# Nanobody mutations against a Bacillales disulfide bond formation protein

The target is a disulfide bond formation protein from Bacillales: MRAKWLWMTAVGSLLITVLTAWGWAAASSQDSKIVYVFSDSCGYCQTFRPTLETVLQEYPQTSVERLDIREERDLKEALRLGAEATPTIFVVRDGTVMDKLEGDVAEAVLRSFFQKKS

The starting nanobody, numbered sequentially rather than by an antibody scheme: QVQLVETGGGLVQPGGSLRLSCTASGFPISDGSSNWVRQAPGKGLEWLSSISDRGGIILYADSVKGRFTISRDNAKNTLYLQMNSLQPDDTAVYFCAKGISTPGRVEKLYWGQGTQVTVSS

The two are predicted to dock like this:
């Protein structure tokens, strides 16, 4: 018996099984985090804070990172994410910006943004 | 067109003083918050000071408090940073940064090109 076909089918079956399992796990396990960029000298940030806190109560499992642009490390990270304004909210997955919302927006706009999730 | 131009940088001896200027074009300097930020060689951006749109809120980083003074002259459309008691660690490129109020209840951030300050014997 020539082993060429048997060897190719055995390898193909192992790769398909492994690839499908890993592909399914990757597709189902990704979590997003919220990154909130602000400054205490920004009046719109002050008025937006209660809006953000109210909506976040509806998403208690969501990871939230707060970046104050007056802090060196936070400013560096905000600029790396592409922040151009305050207040700004990013949706980030695996270090990649998936979506952005700028401004002291109404609760309904903020809810719609979160419902779209990355 | 929105434009911010910093001037007044240079070489100064330790203990010396400099005054930086940031002149705005295309909008009033009093629109939105005004900030000074610096970047030392090989370091990240460090926020130094802010003045609010109405001038009632003035903030300083601990690293410069008591030595640096932010001020604004609306008639000249210019933001200032008076820097006293300069030390070698103050060597950096200094930027003015503006938050300009835009529709949608947001401050858009604009940056100048920066001015070099070097503190060395």
């Amino acid at each position: 018996m020539r082993a060429k076909w048997l060897w190719m089918t055995a390898v193909g079956s192992l790769l398909i099984t492994v690839l499908t399992a890993w592909g399914w796990a990757a597709a189902s396990s990704q979590d997003s985090k919220i990154v909130y960029v602000f400054s205490d000298s920004c009046g719109y940030c002050q008025t937006f804070r209660p809006t953000l806190e109210t909506v976040l109560q509806e998403y208690p499992q969501t990871s939230v990172e707060r970046l104050d642009i007056r802090e060196e490390r936070d400013l560096k990270e905000a600029l790396r994410l592409g922040a151009e304004a305050t207040p700004t909210i990013f949706v980030v997955r695996d270090g990649t910006v998936m979506d952005k919302l700028e401004g002291d927006v109404a609760e309904a706009v903020l809810r719609s943004f979160f419902q779209k999730k990355s | 067109q929105v434009q911010l131009v910093e001037t007044g940088g240079g070489l100064v001896q330790p203990g010396g003083s400099l005054r930086l200027s940031c002149t705005a074009s295309g909008f009033p300097i009093s629109d939105g918050s005004s900030n000074w930020v610096r970047q030392a060689p090989g370091k990240g951006l460090e926020w130094l000071s802010s003045i609010s749109d109405r001038g009632g809120i003035i903030l300083y980083a601990d690293s410069v408090k008591g030595r640096f003074t932010i001020s604004r002259d609306n008639a000249k459309n210019t933001l200032y940073l008076q820097m006293n008691s300069l030390q070698p660690d103050d060597t950096a490129v200094y930027f003015c940064a503006k938050g300009i109020s835009t529709p949608g209840r947001v401050e858009k951030l604009y940056w100048g090109q920066g001015t070099q300050v070097t503190v060395s014997s």

Every structure and every effect on binding described here is a computed prediction, not a measurement.

## CDR3 and the target loop around D104

The first trial makes the mutation R105I in the binder's CDR3 loop. The arginine lies against target Y44 and D104, hydrogen bonds to T47, and holds D104 through both a salt bridge and a bond between backbones. The swap is predicted to impair binding relative to the starting design. The variant has no reliable pose, but isoleucine cannot form a salt bridge or a side-chain hydrogen bond, which may account for the loss.

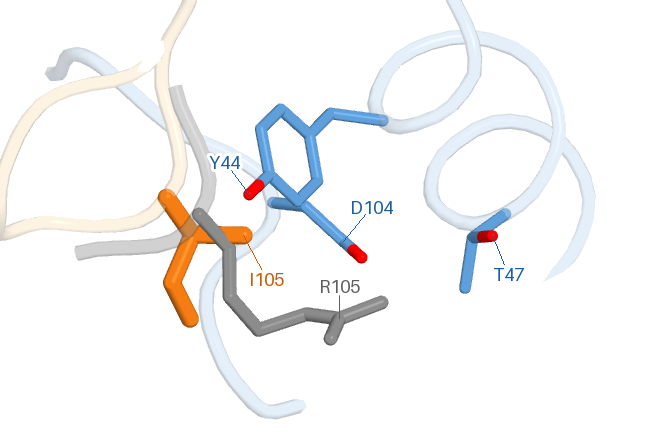
R105I beside target Y44, T47 and D104, with the old side chain in gray, the new one in orange and target residues in blue. The close-ups each come from a single predicted structure, whose polar contacts are dashed; the text goes by what most predictions agree on, which may be fewer bonds.

R105E gives the same position, the partner of target D104, the opposite charge. This is predicted to be harmful. The glutamate's placement is uncertain, though an acid facing the target's aspartate would probably turn attraction into repulsion.

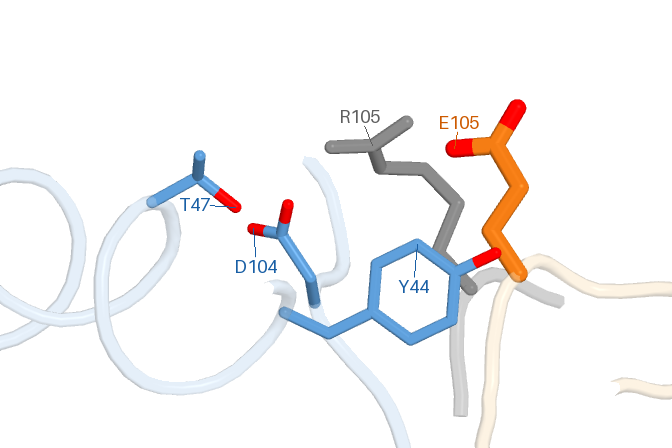
R105E laid onto the earlier design's pose, with target Y44, T47 and D104.

N35H+G104N changes two lightly engaged binder residues: N35 in CDR1 grazes target S41, while G104 in CDR3 skims target G103 and D104. Together they are predicted to impair binding. With no trustworthy pose and neither mutation tested alone, the cause stays open.

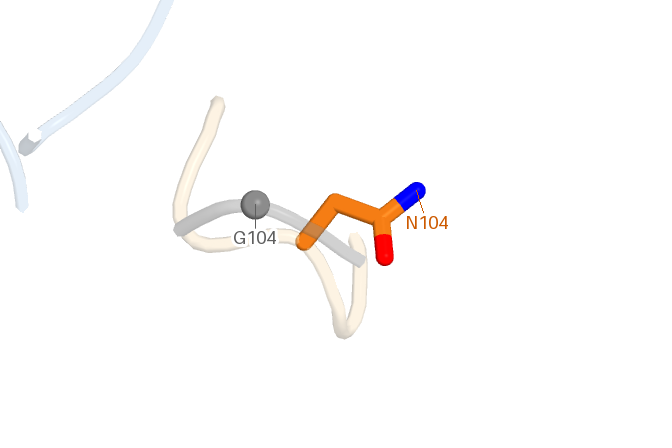
The binder's G104N, with no target residue close enough to draw.

G104D puts an acid in place of that binder glycine beside target G103 and D104. It is predicted to make little difference, so the starting design remains the running best. The new aspartate only brushes target G103. Binder R105 loses its hydrogen bond to target T47 and binder E107 leaves target Y44, suggesting that these particular contacts have some give.

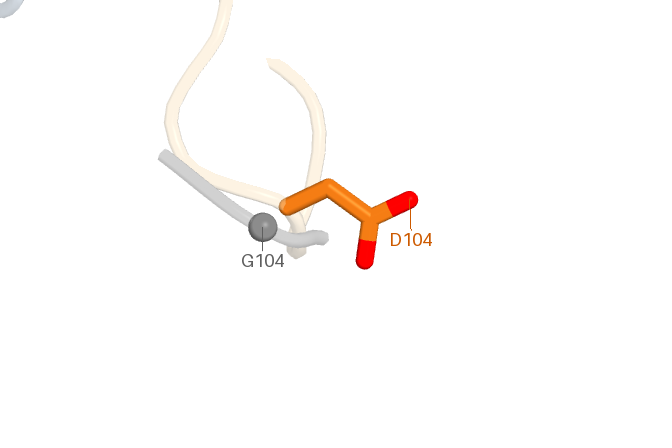
The binder's G104D, with no target residue within drawing distance.

## CDR3 between target A85, E102 and Y44

K108R exchanges one positive side chain for another, where the binder's lysine makes only glancing contact with target E84 and A85. The mutation is predicted to improve binding and is carried forward. R108 forms a salt bridge with E102, on a target strand. Since the charge is unchanged, the gain probably comes from arginine's longer reach and its flat guanidinium group, which pairs well with a carboxylate.

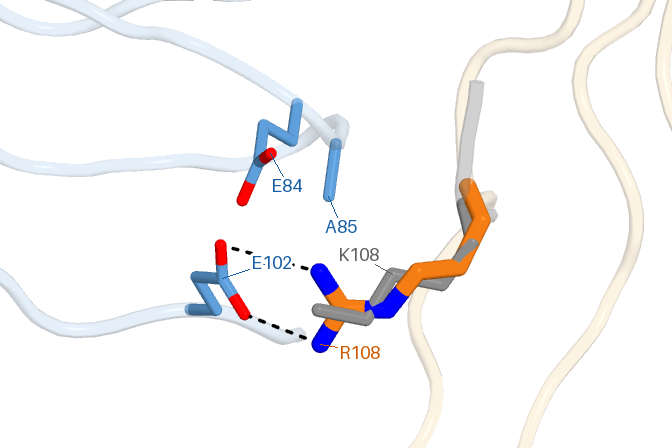
K108R with target E84, A85 and E102.

Next, V106G removes the binder side chain that rests on target A85 and G103. Binding is predicted to suffer badly, and no dependable pose emerges. Glycine may leave a gap against the target, or make this stretch of CDR3 too flexible to hold its neighbors in place.

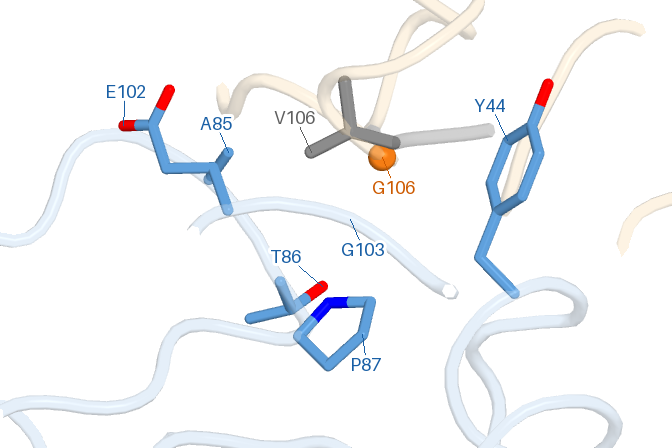
V106G among target Y44, A85, T86, P87, E102 and G103.

R105V places a short, branched side chain where the binder's arginine meets target Y44, T47 and D104. It is predicted to be very harmful. Its contacts cannot be assigned with confidence, but valine has neither the length nor the charge that seem to matter here.

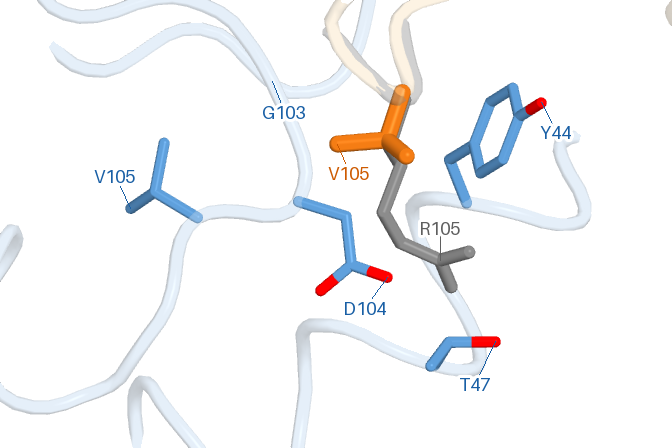
The binder's R105V with target Y44, T47, G103, D104 and V105.

S101A+R105S alters two binder residues that lean on target Y44, with the arginine also bonding to T47 and D104. The pair is predicted to impair binding severely, and the pose is unresolved. Losing the arginine is the likelier cause given its other replacements, although the share due to S101A is unknown.

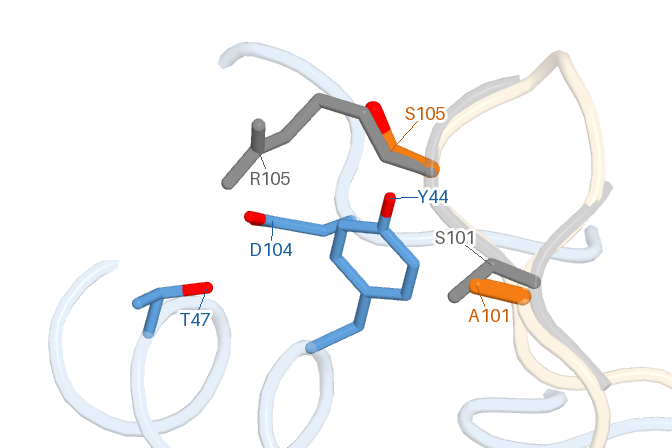
S101A+R105S with target Y44, T47 and D104.

R105F sets an aromatic ring in the arginine's place beside target Y44, T47 and D104. The predicted damage is large, with no settled pose to inspect. Phenylalanine could in principle stack with a tyrosine, but bulk and aromaticity apparently do not replace arginine's charge and hydrogen bonds.

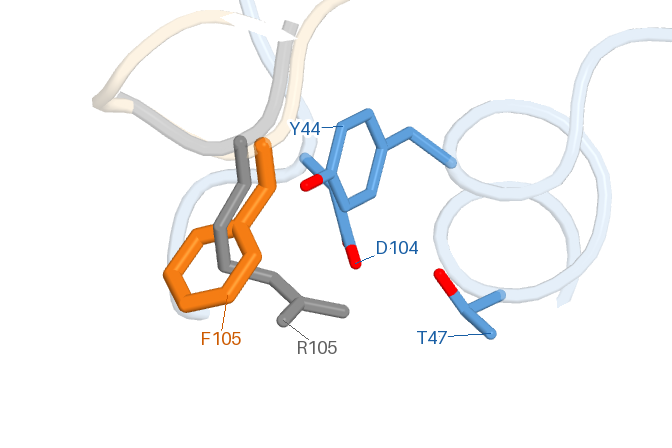
R105F laid onto the earlier design's pose, next to target Y44, T47 and D104.

## CDR2 near target S41 and Q46, and the base of CDR3

G55R adds a long, charged side chain in the binder's CDR2, where glycine has no consistent contact with the target. It is predicted to be helpful and joins K108R in the running best. R55 only just reaches Q46 on a target helix, so the contacts do not explain the gain.

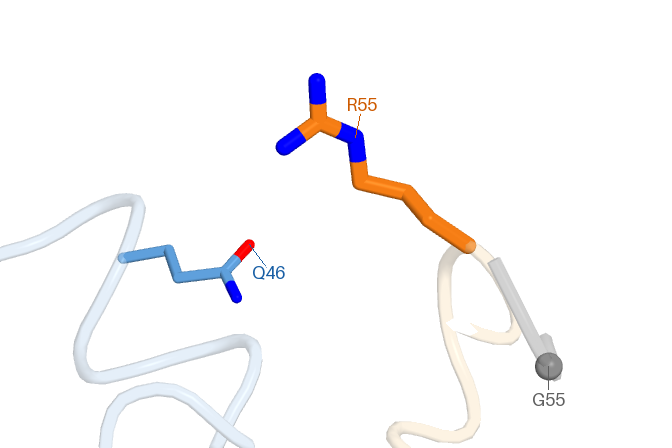
G55R near target Q46, with the old binder laid onto the new pose.

S52T adds a methyl group to a CDR2 serine that sits against target S41. The change is predicted to be harmless but no help, and it is not kept. Threonine preserves the contact, and binder L59 now meets S41 too. There seems to be room for the extra bulk, but little reward for it.

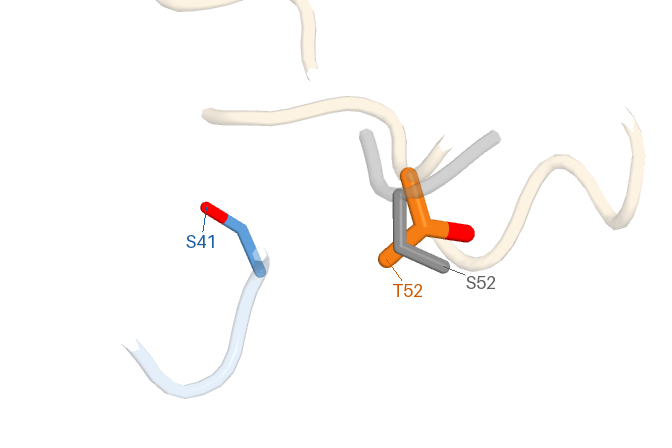
S52T beside target S41.

R55T+L109Y spans two binder loops. R55 grazes target Q46, while L109 in CDR3 lies against target E84 and A85 and shares a backbone hydrogen bond with E84. The combination is predicted to leave binding about unchanged, so the running best stands.

Y109 keeps the backbone bond, nestles against target I69, A85 and T86, and hydrogen bonds to T86, while T55 still brushes target Q46. Binder S52 gains a hydrogen bond to the backbone of target S41, and binder R108 a salt bridge to target E84, but the backbone of binder G44 loses its bond to target E72. Gains and losses may cancel, and the two mutations cannot be judged separately.

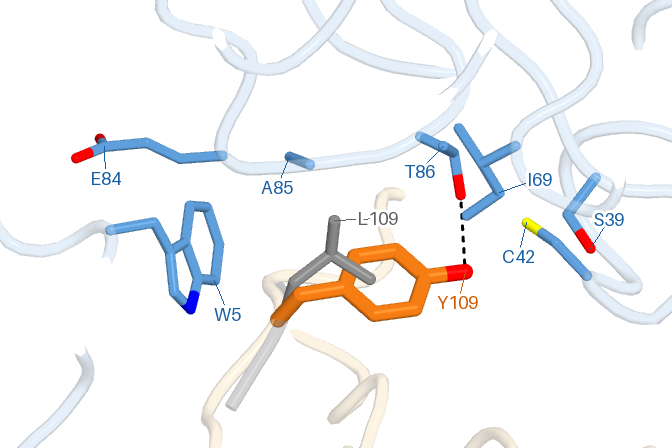
L109Y with target W5, S39, C42, I69, E84, A85 and T86.

## Around target D40 to Y44

E107A trims a CDR3 glutamate that lies against target C42 and Y44, hydrogen bonds to the backbone of G43, and pairs its own backbone with that of T86. The mutation is predicted to impair binding. Of those contacts only the T86 bond survives, and binder V106 shifts from target A85 to E102. Alanine is probably too short to reach the cysteine and tyrosine, and its methyl group cannot accept a hydrogen bond.

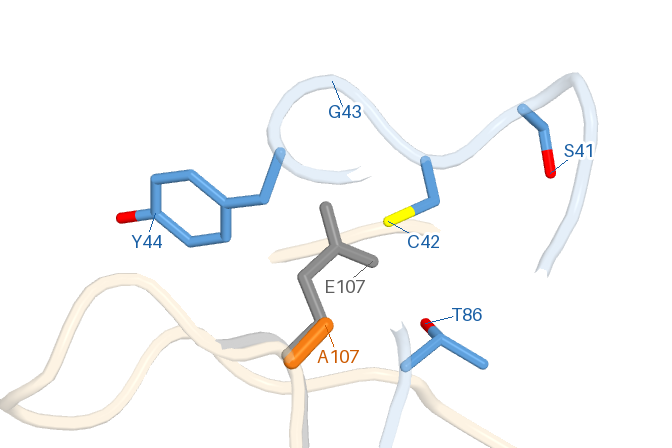
E107A with target S41, C42, G43, Y44 and T86.

L59K introduces a positive charge where a CDR2 leucine rests on target D40. It is predicted to be harmful. The lysine forms no salt bridge and hardly meets D40 at all. A flexible charged side chain may prefer the solvent here, giving up leucine's packing for nothing in return.

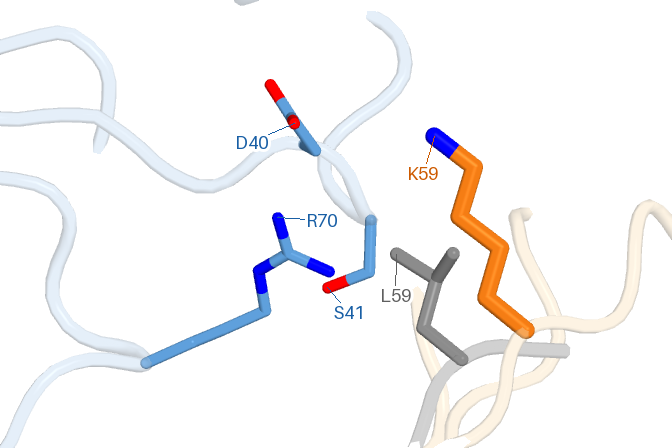
L59K near target D40, S41 and R70.

## The three CDRs and the target's loops

R108H replaces the binder arginine that pairs with target E102. Binding is predicted to weaken. Histidine settles against target A85 and the salt bridge disappears. It is shorter than arginine and mostly uncharged at neutral pH, so together with the lysine comparison this suggests that the position benefits from both charge and reach.

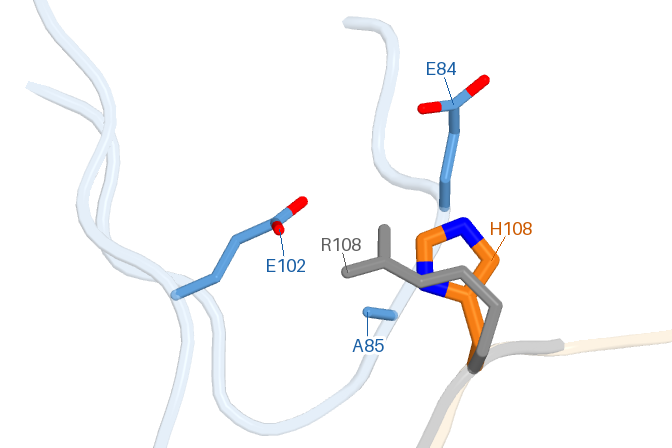
R108H with target E84, A85 and E102.

N35L swaps the CDR1 asparagine at the edge of target S41 for a hydrophobic residue of similar size. This is predicted to impair binding. Leucine makes only faint contact with target I69, and binder V106 picks up target E102. These small shifts offer no clear explanation, though the asparagine might help support the nanobody's own loops.

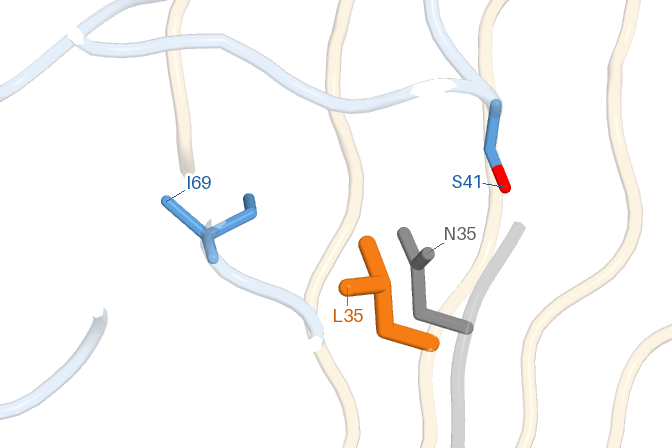
N35L with target S41 and I69.

G104Y+V106Y puts two tyrosines into CDR3. Binder G104 skims target E102, G103 and D104, while binder V106 rests on target A85 and G103. The pair is predicted to be harmful. Y104 scarcely reaches target G103, and Y106 presses on target A85, E102 and G103. Binder R108 trades its salt bridge with target E102 for one with E84, and binder E107 comes away from target Y44. A large ring at 106 may crowd its neighbors, though this trial alone cannot assign the blame.

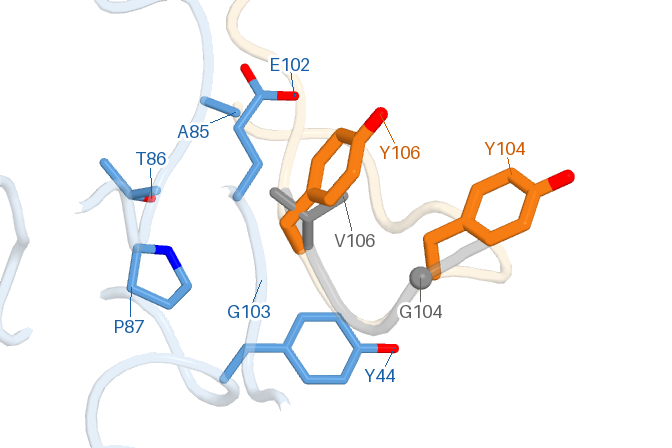
G104Y+V106Y with target Y44, A85, T86, P87, E102 and G103.

R55A+R105I replaces two binder arginines, one brushing target Q46 and the other engaging target Y44, T47 and D104. The combination is predicted to impair binding greatly. I105 lies against target G103 and D104 and keeps the backbone bond, but the salt bridge and the contacts with Y44 and T47 are gone. In CDR2, A55 meets target S41 and R54 meets target G43 and Y44, evidently without compensating. R105I was unfavorable by itself earlier, so it probably contributes here, while R55A's part is unknown.

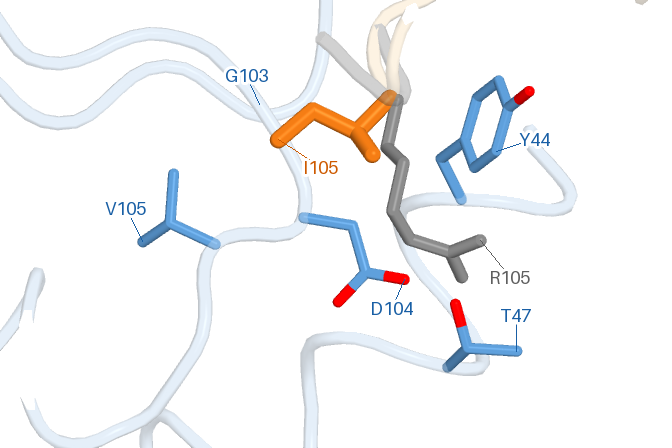
The binder's R105I with target Y44, T47, G103, D104 and V105.

G104Y+V106A enlarges the binder glycine near target E102, G103 and D104, and shrinks the valine that rests on target A85 and G103. The pair is predicted to improve binding greatly and becomes the running best.

Both new residues touch lightly: Y104 at target E102, G103 and D104, and A106 at target Y44, A85, T86, P87 and G103. Binder R108 gains a salt bridge to target E84, while binder L109 no longer lies against it. In the framework, L45 takes over from G44 in making a backbone hydrogen bond to target E72, and leaves target L75.

These contacts do not readily explain so large a gain. However, this variant differs from G104Y+V106Y only at 106, so alanine is clearly favored over tyrosine there when Y104 is present. Its methyl group may let the loop seat well without the looseness of glycine. Neither G104Y nor V106A is tested alone, so the gain over the previous running best belongs to the pair.

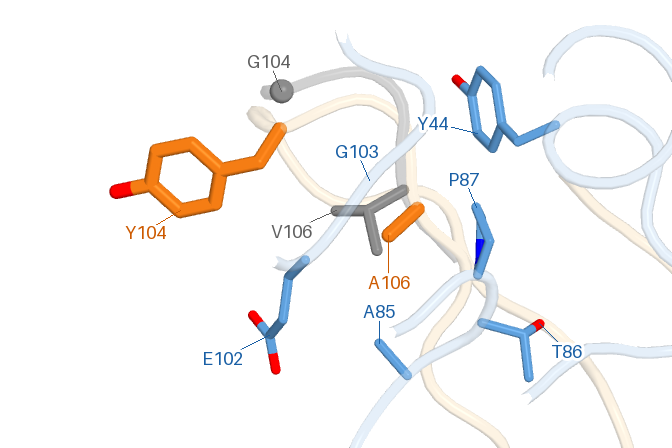
G104Y+V106A with target Y44, A85, T86, P87, E102 and G103.

## The whole interface

The best design of the series carries G55R+G104Y+V106A+K108R and is predicted to bind far better than the start, with a confidently modelled interface.

Its sequence is: QVQLVETGGGLVQPGGSLRLSCTASGFPISDGSSNWVRQAPGKGLEWLSSISDRRGIILYADSVKGRFTISRDNAKNTLYLQMNSLQPDDTAVYFCAKGISTPYRAERLYWGQGTQVTVSS

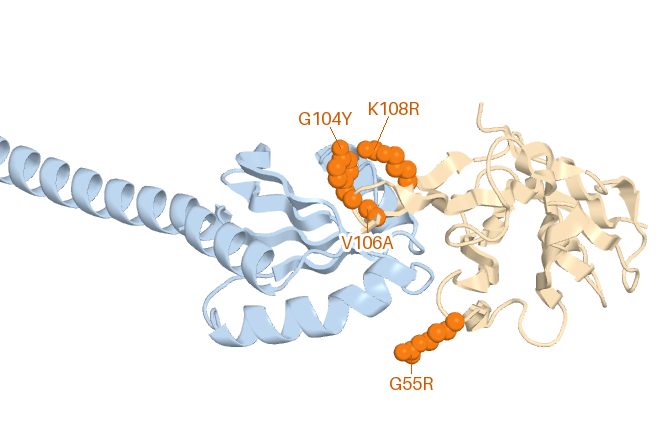
The whole final complex, with the target in pale blue, the binder in pale orange and the side chains that differ from the start as orange spheres.

The predictions favor a binder that grips this target mainly through CDR3, using long, charged side chains alongside backbone hydrogen bonds. Position 105 wants arginine, which lies along target Y44 and pairs with target D104; every variant that replaces it fares worse. At 107, glutamate is preferred to alanine, reaching target C42 and Y44 while its backbone bonds to T86. At 108, arginine beats lysine and histidine and finds a target acid, E102 at first and E84 in the best design. Amid these, the favored combination is a small alanine at 106 with tyrosine at 104.

Other parts of the binder surround that core. S33 and S50 offer small polar side chains to target S41, R54 meets target G43, L59 covers target D40, and S101 adds to the contact with target Y44. Framework residues L45 and W47 rest on target E72 and R70, respectively. Arginine is favored over glycine at binder position 55, for reasons the contacts leave unclear.

The predictions argue against replacing binder R105, cutting E107 back to alanine, or putting lysine at 59 or leucine at 35. At 106 they disfavor both glycine and, at least alongside Y104, a bulky tyrosine. A nearby opposite charge or an extra contact does not guarantee a gain, so the designs to favor are those whose side chains reach their partners while leaving the CDR3 anchors in place.